The target is Polyketide cyclase / dehydrase and lipid transport, from Brachybacterium.

Target sequence: MSTQEIRLTQHVAASVEDVWAILTDIAHADENLSGIEAVELLTPGPYSVGFRWRETRRMMGMSATEEIEVTALEPLRRSEVTARNGEVTYHTVHSLVEKPGGTDLVMEFGMEMPAKRGITRLMNAAMAKVGFSATRKVMEQDLQDLAAAAELRHG

Starting binder sequence: SEEIEEMLEFGEEMIEAIIEELEELAENGLDPEEVIELGREALRELAENFPDYYRAYYHMALRR

Backbone model:
């Protein structure tokens, strides 16, 4: 069984305001998320549609850098960001749902690729299956880190 | 080394995923001889371009 999209939910013992504050504090994301090695802000101003940053992550002694842009935003409720690598576009959505005792932070990840045929289509489908398994692990760690940071902020 | 073990694990997972895709094509009626030929081409493509596939996997794995 393979999936083209991933959806994870993390309960956070903090208010939506505290979770949102941590989620959108890109300047300190490398301090809040253990998977981020460095962040370079590319646009001035607040976390808003069009806000862009370069994010470097490290795994197994190698690092990768991605440019990420906010493409949709509903303050305190939802944030969608997009990154591109070659012909692939990656979409990530964070949603906040108020719950008793805190906030559910929902993270959804998916990708878009140009239509391909033959062997390229088969290899892309295989890569998606293998890549999503690895991506899920990164998302789980990120959610745990965001929750911990938001909970520390809350007190 | 840890890097070599991760690369080998990626290779094994890719082979398994390729097989799964080929099985789906066969179940959807693709001629068995075409399934075999695609399988040969896919494994050759993976072997000849392994560093590129591993690099792409690495970049994909680090996105969220």
């Amino acid at each position: 069984m393979s999936t083209q999209e991933i959806r994870l939910t993390q309960h956070v013992a903090a208010s939506v305001e505290d979770v949102w504050a941590i989620l959108t504090d890109i300047a300190h994301a490398d301090e809040n998320l253990s998977g981020i090695e460095a962040v370079e802000l590319l646009t001035p101003g607040p976390y808003s549609v069009g806000f862009r940053w370069r994010e470097t992550r490290r795994m197994m002694g190698m690092s990768a850098t991605e440019e990420i842009e906010v493409t949709a935003l509903e303050p305190l409720r939802r944030s969608e960001v997009t990154a591109r690598n070659g012909e692939v576009t990656y979409h990530t959505v964070h949603s906040l749902v108020e719950k008793p005792g805190g906030t559910d932070l929902v993270m959804e990840f998916g990708m878009e690729m140009p239509a391909k045929r033959g062997i390229t289509r088969l290899m892309n489908a295989a890569m998606a299956k293998v890549g999503f398994s690895a991506t899920r692990k990164v998302m789980e760690q990120d959610l745990q880190d965001l929750a911990a940071a938001a909970e520390l902020r809350h007190g | 080394s840890e890097e070599i073990e991760e690369m080998l694990e990626f290779g094994e997972e890719m082979i398994e995923a390729i097989i799964e895709e080929l099985e789906e094509l066969a179940e959807n009626g693709l001629d068995p001889e075409e399934v075999i030929e695609l399988g040969r081409e896919a494994l050759r493509e993976l072997a000849e371009n392994f560093p590129d596939y591993y690099r792409a996997y690495y970049h994909m794995a680090l996105r969220r």

All structures and outcomes here are computed predictions, untested by experiment.

The first design, E6->A/E20->K/L38->F, is predicted to be harmless but no better, so the starting binder remains the parent sequence. In binder helix 1, A6 still touches target M60, while K20 gives up a salt bridge to target K129. In helix 2, the larger F38 reaches target G118 and I119, possibly offsetting that loss.

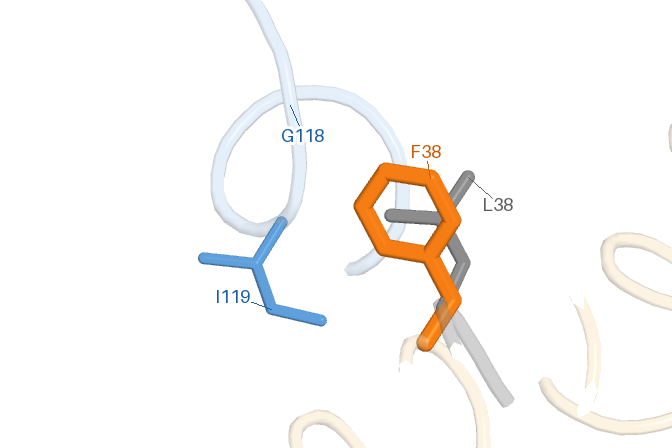
L38->F beside target G118 and I119, with the old side chain gray, the new one orange and target residues blue. Dashes in these pictures mark polar contacts in a single prediction; the text goes by what most predictions agree on, which may be fewer bonds.

E20->I/E41->D/R64->N is computed to be neutral and is set aside. I20 loses the bridge to target K129, and D41 only grazes target I119, as before. In the binder's terminal loop, N64 trades salt bridges with target E55 and D142 for a hydrogen bond to target R57, previously a like-charged neighbor.

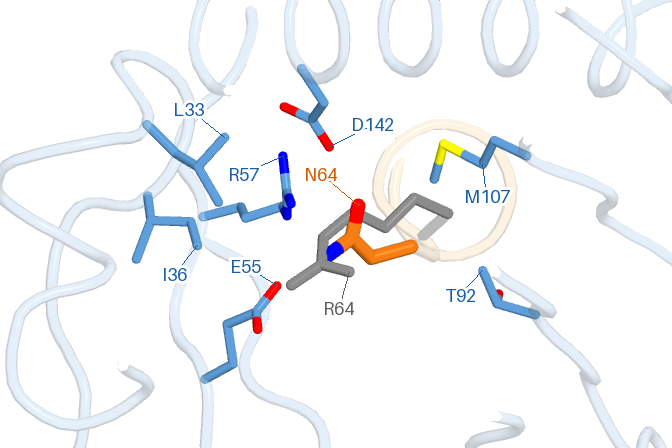
R64->N among target E55, R57, T92 and D142.

L46->Y/A56->W leaves predicted binding about the same and is not kept. On helix 2, Y46 rests on target M123, while W56 reaches target V88, M113, N124 and M127 and hydrogen-bonds to target Y90. The binder's loop loses salt bridges to target E55 and E66, which may cancel the added packing.

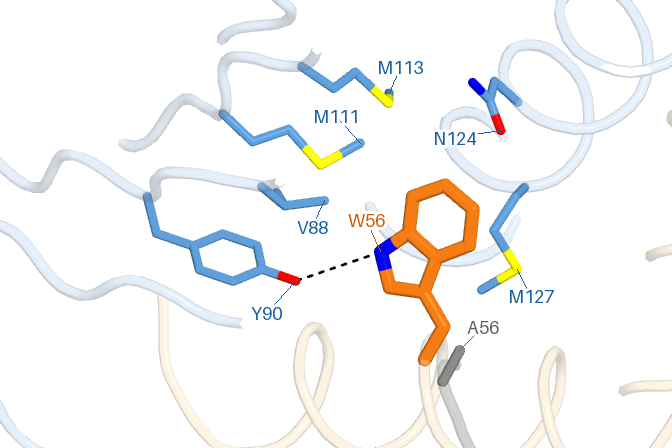
A56->W with target V88, Y90, M113, N124 and M127.

E45->H/Y54->F performs like the parent sequence in silico and is dropped. H45 adds target I119 to its contact with target M123, and F54 newly meets target M62. These extra helix 2 contacts bring no evident benefit.

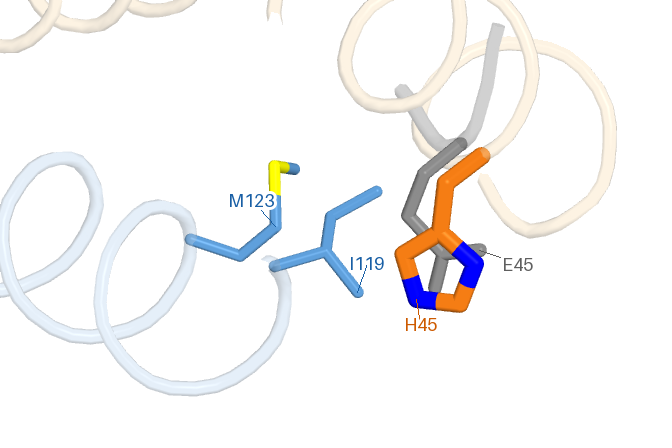
E45->H next to target I119 and M123.

The pair E24->N/E45->Q is predicted to be harmless, without earning a place. N24 in helix 1 forfeits a salt bridge to target K129, and Q45 largely withdraws from target M123, suggesting that neither glutamate is essential.

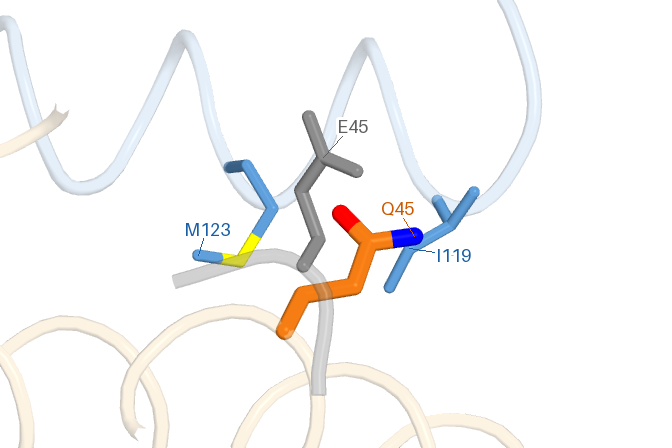
E45->Q near target I119 and M123.

With E13->L/Y58->L, computed binding hardly changes, and the parent sequence stands. L13 touches target V130 as the glutamate did. Binder Y58 lay across target M59, M62, S63 and A64, hydrogen-bonding to the backbone there; leucine keeps only the contact with target M62, so the tyrosine appears dispensable.

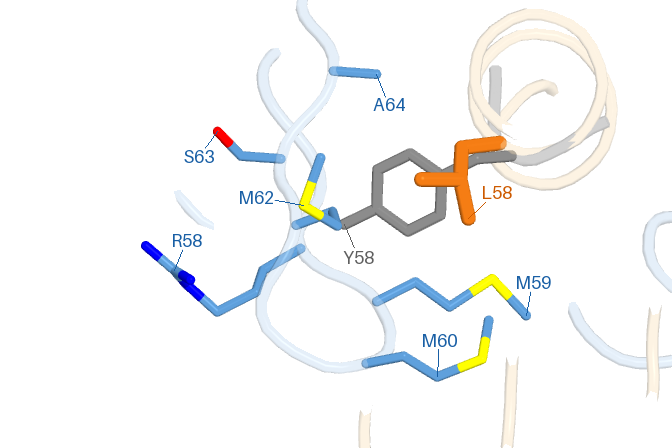
Y58->L with target M59, M62, S63 and A64.

E41->Q/R64->Q also comes out neutral in silico and is left behind. Q41 settles against target I119, while Q64 loses the arginine's salt bridges and most of its other contacts. Perhaps those bridges were worth little once repulsion from target R57 is counted.

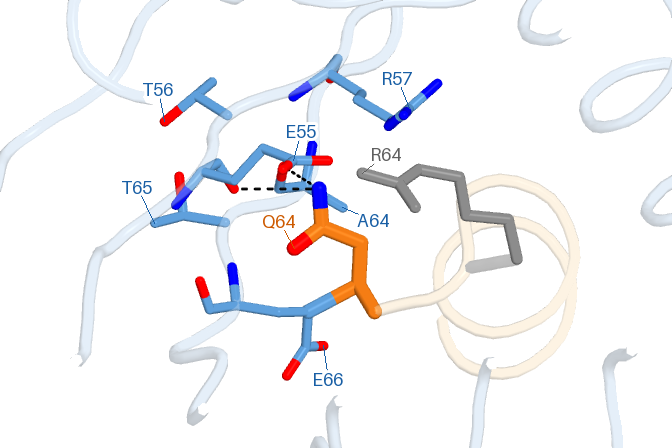
R64->Q near target E55, R57 and E66, with the old binder laid onto the new pose.

Y57->F/A61->V/R63->Q is predicted to improve binding and becomes the parent sequence. Late in helix 2, F57 adds target M127 to its contacts, and V61 extends beyond target A134 to M59 and V138. In the loop, Q63 replaces a salt bridge to target E66 with a hydrogen bond. Better nonpolar packing is a plausible cause, though no single mutation can be credited.

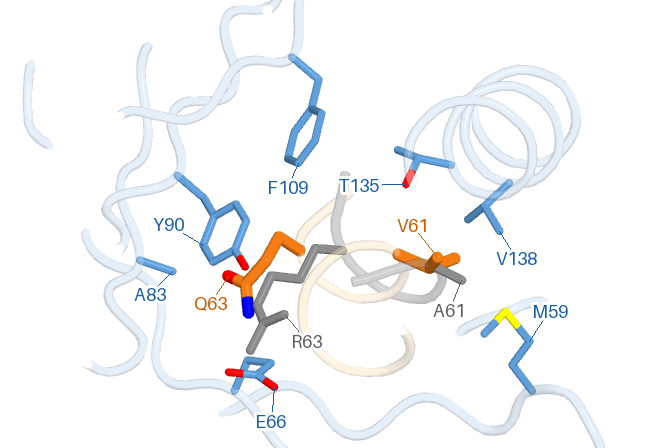
R63->Q and A61->V with target M59, E66, Y90, F109 and V138.

Next, E41->R/M60->I is computed to be harmless but is not adopted. R41 leans on target I119. Binder I60 stays against target Y90, M111 and G131, exchanging target A128 for M127 and F132, so this hydrophobic pocket seems to tolerate isoleucine.

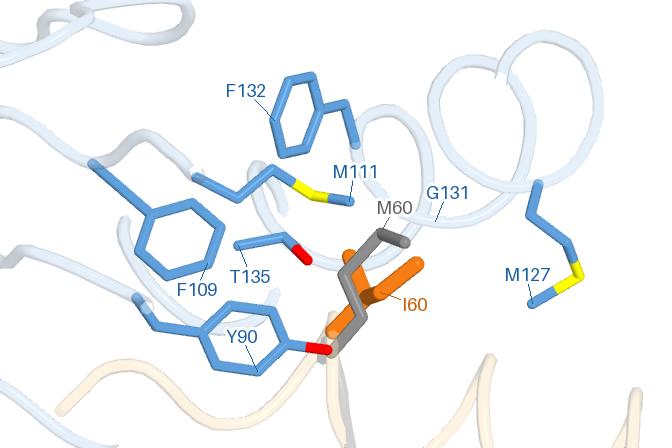
Binder M60->I among target Y90, M111, M127, G131 and F132.

M14->I/L38->I makes no appreciable predicted difference and is discarded. In helix 1, I14 covers the same target A126, M127 and V130 as methionine, while I38 remains at the fringe of the interface.

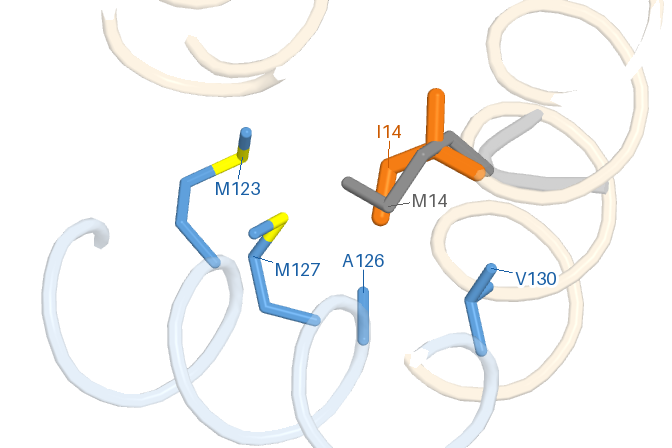
M14->I facing target A126, M127 and V130.

E41->F/L46->K is predicted to impair binding severely and is rejected. Before and after, these helix 2 positions only brush target I119 and M123, so their direct contacts explain little. Binder M14, I18 and V61 each lose a nonpolar contact, and a charge in place of L46 may disturb how the helices sit together.

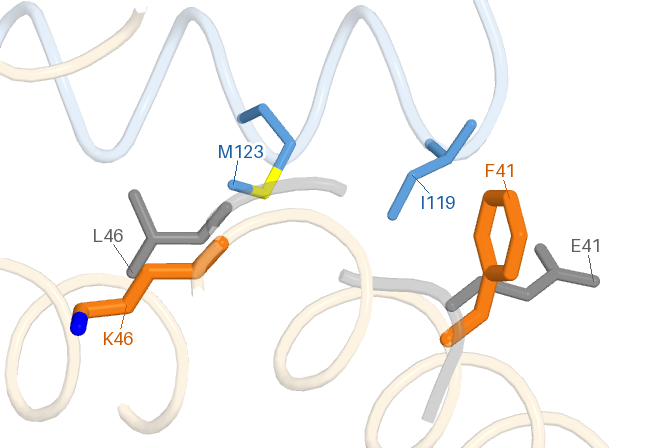
E41->F and L46->K near target I119 and M123.

L38->T/Y58->K outperforms the parent sequence in silico and replaces it. T38 stays peripheral, and K58 keeps contact with target M62 while shedding the tyrosine's hydrogen bonds to the target backbone. Elsewhere, binder E6 shifts from target M60 to M62, and binder L46 meets target M123. These small rearrangements do not clearly explain the gain.

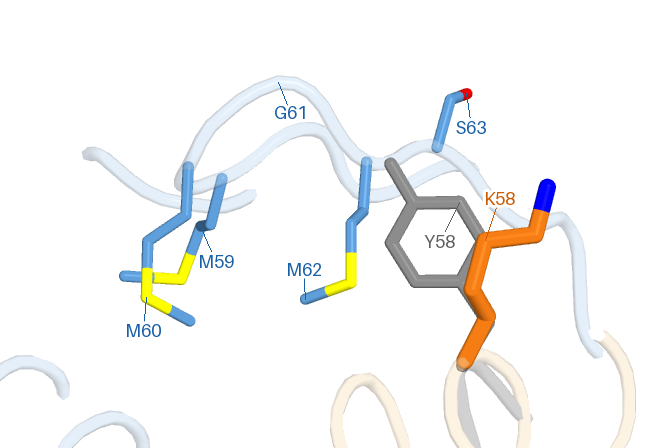
Y58->K beside target M59, M60 and M62.

E6->D/F10->W/M60->L is computed to be strongly unfavorable and goes no further. In helix 1, the shorter D6 lets go of target M62, and W10 scarcely reaches target M127 and V130, where phenylalanine sat snugly. Binder L60 retains most pocket contacts. A poor fit of the bulky tryptophan is plausible, but any of the mutations could contribute.

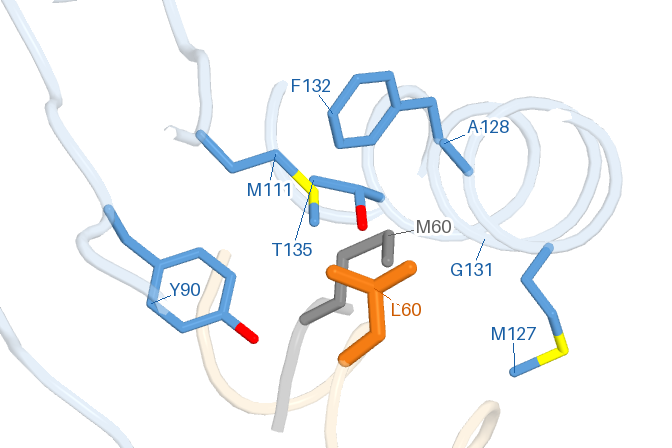
Binder M60->L among target Y90, M111, G131 and F132.

E3->K/L62->M is predicted to diminish binding, so the parent sequence is retained. K3 loses target G61, and binder E2 and E6 also detach from that stretch. Binder M62 keeps most of the leucine's contacts, swapping target S63 for M59. The cost may therefore come from loosening the start of helix 1.

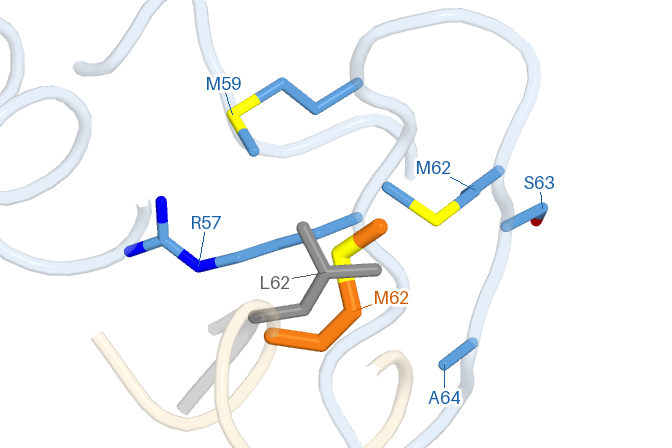
Binder L62->M with target R57, M59, M62 and A64.

The design E21->V/H59->N underperforms in silico and is dropped. V21 still touches target L122 and A125 but cannot form a salt bridge with target K129. In helix 2, N59 hydrogen-bonds to target N85 instead of E66. Either lost polar interaction could matter.

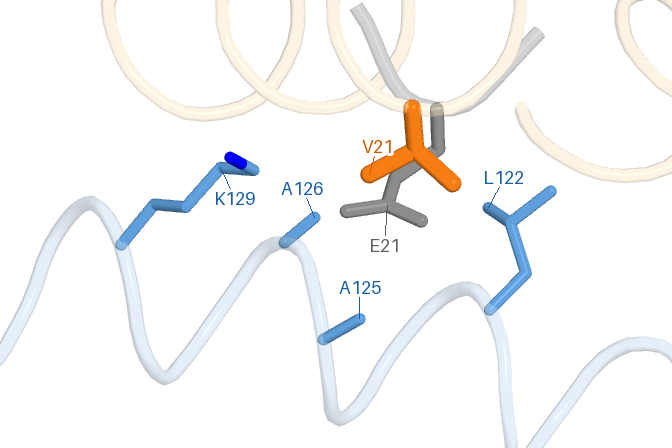
E21->V beside target L122, A125 and K129.

E13->P/M60->F is predicted to be very harmful and is rejected. No reliable binding arrangement emerges, so new contacts cannot be read. Binder E13 lay against target V130, and proline, lacking a backbone NH, probably disrupts helix 1 there. Phenylalanine may also suit the methionine's pocket poorly.

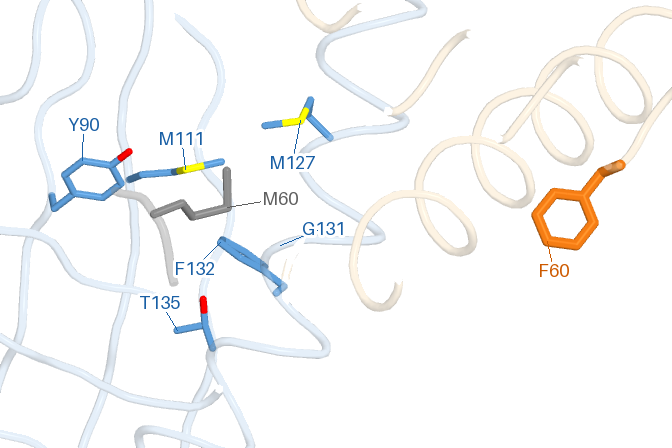
Binder M60->F laid onto the parent sequence's pose, near target Y90, M111 and F132.

E6->A/R64->N is predicted to boost binding and is carried forward. A6 maintains contact with target M62. N64 hydrogen-bonds to target T92, giving up a salt bridge to target E55 but removing a positive charge beside target R57, which may help. Both mutations appeared earlier in neutral designs, so their value seems to depend on the accompanying sequence.

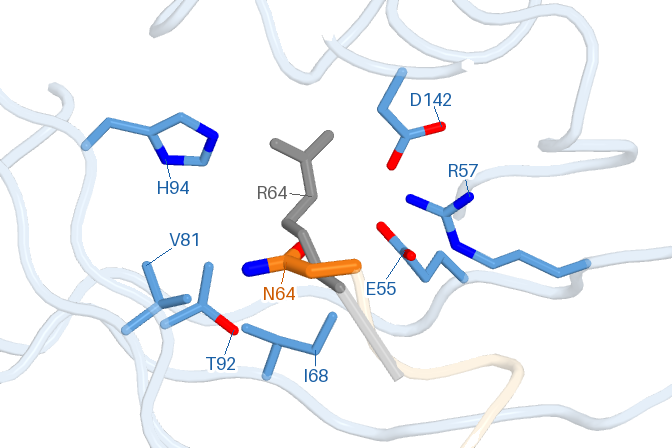
R64->N with target E55, R57 and T92.

E9->R/I36->R is computed to be neutral and is not retained. Neither position, in helix 1 and helix 2 respectively, makes lasting contact with the target before or after mutation, which fits the outcome.

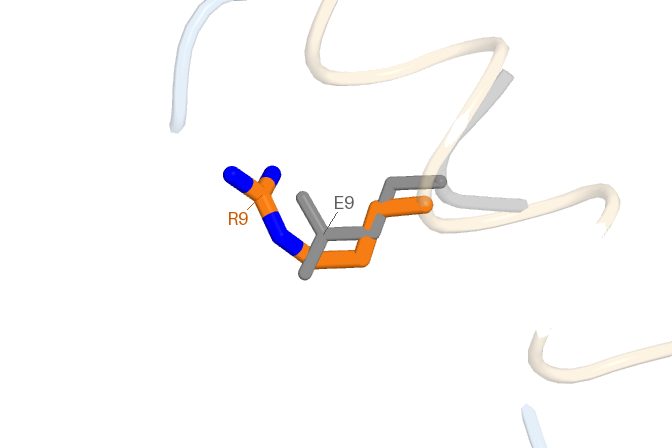
E9->R, with no target residue close enough to draw.

E5->A/E45->M/M60->F is computed to be unfavorable, leaving the parent sequence in place. Position 5 stays off the interface, and M45 adds target I119. Binder F60 occupies the pocket but loses the backbone hydrogen bond to target T135, while binder A6, A42 and L46 lose contacts. A rigid ring may shift the binder, though neither design containing F60 isolates its effect.

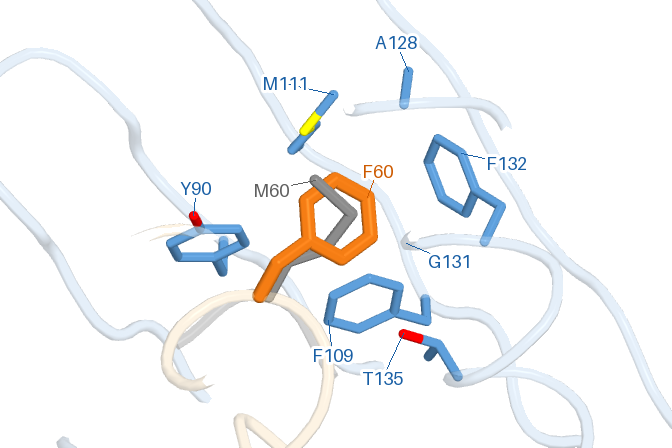
Binder M60->F among target Y90, F109, M111, F132 and T135.

The best design carries E6->A/L38->T/Y57->F/Y58->K/A61->V/R63->Q/R64->N. It far outperforms the starting binder in silico, and its interface is predicted with confidence.

Final binder sequence: SEEIEAMLEFGEEMIEAIIEELEELAENGLDPEEVIETGREALRELAENFPDYYRAFKHMVLQN

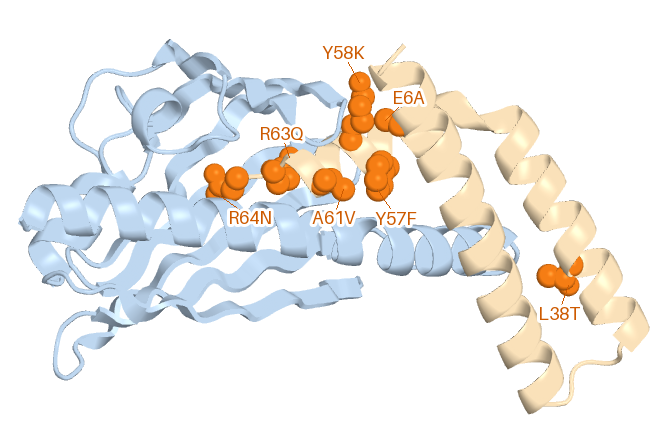
The final complex, with the target pale blue, the binder pale orange and side chains that differ from the start as orange spheres.

The predictions favor a binder that covers the target's helical surface from I119 to A134 with nonpolar side chains: F10, M14 and I18 from helix 1, and Y53, F57 and V61 from helix 2. Binder position 60 suits methionine, with isoleucine tolerated, in the pocket around target Y90, F109, M111 and F132, and binder L62 lies along target R57 and A64. Around this core, the favored designs pair binder E21 with target K129 and binder H59 with target E66, carry T38 and K58, and end in neutral, polar Q63 and N64.

Extra contacts at the rim, such as those to target I119, bring little predicted benefit. With the caution that each was tried only alongside other mutations, the predictions argue against proline within helix 1, tryptophan at binder position 10, lysine at 3 or 46, phenylalanine at 60, and giving up the polar contacts of E21 and H59 together.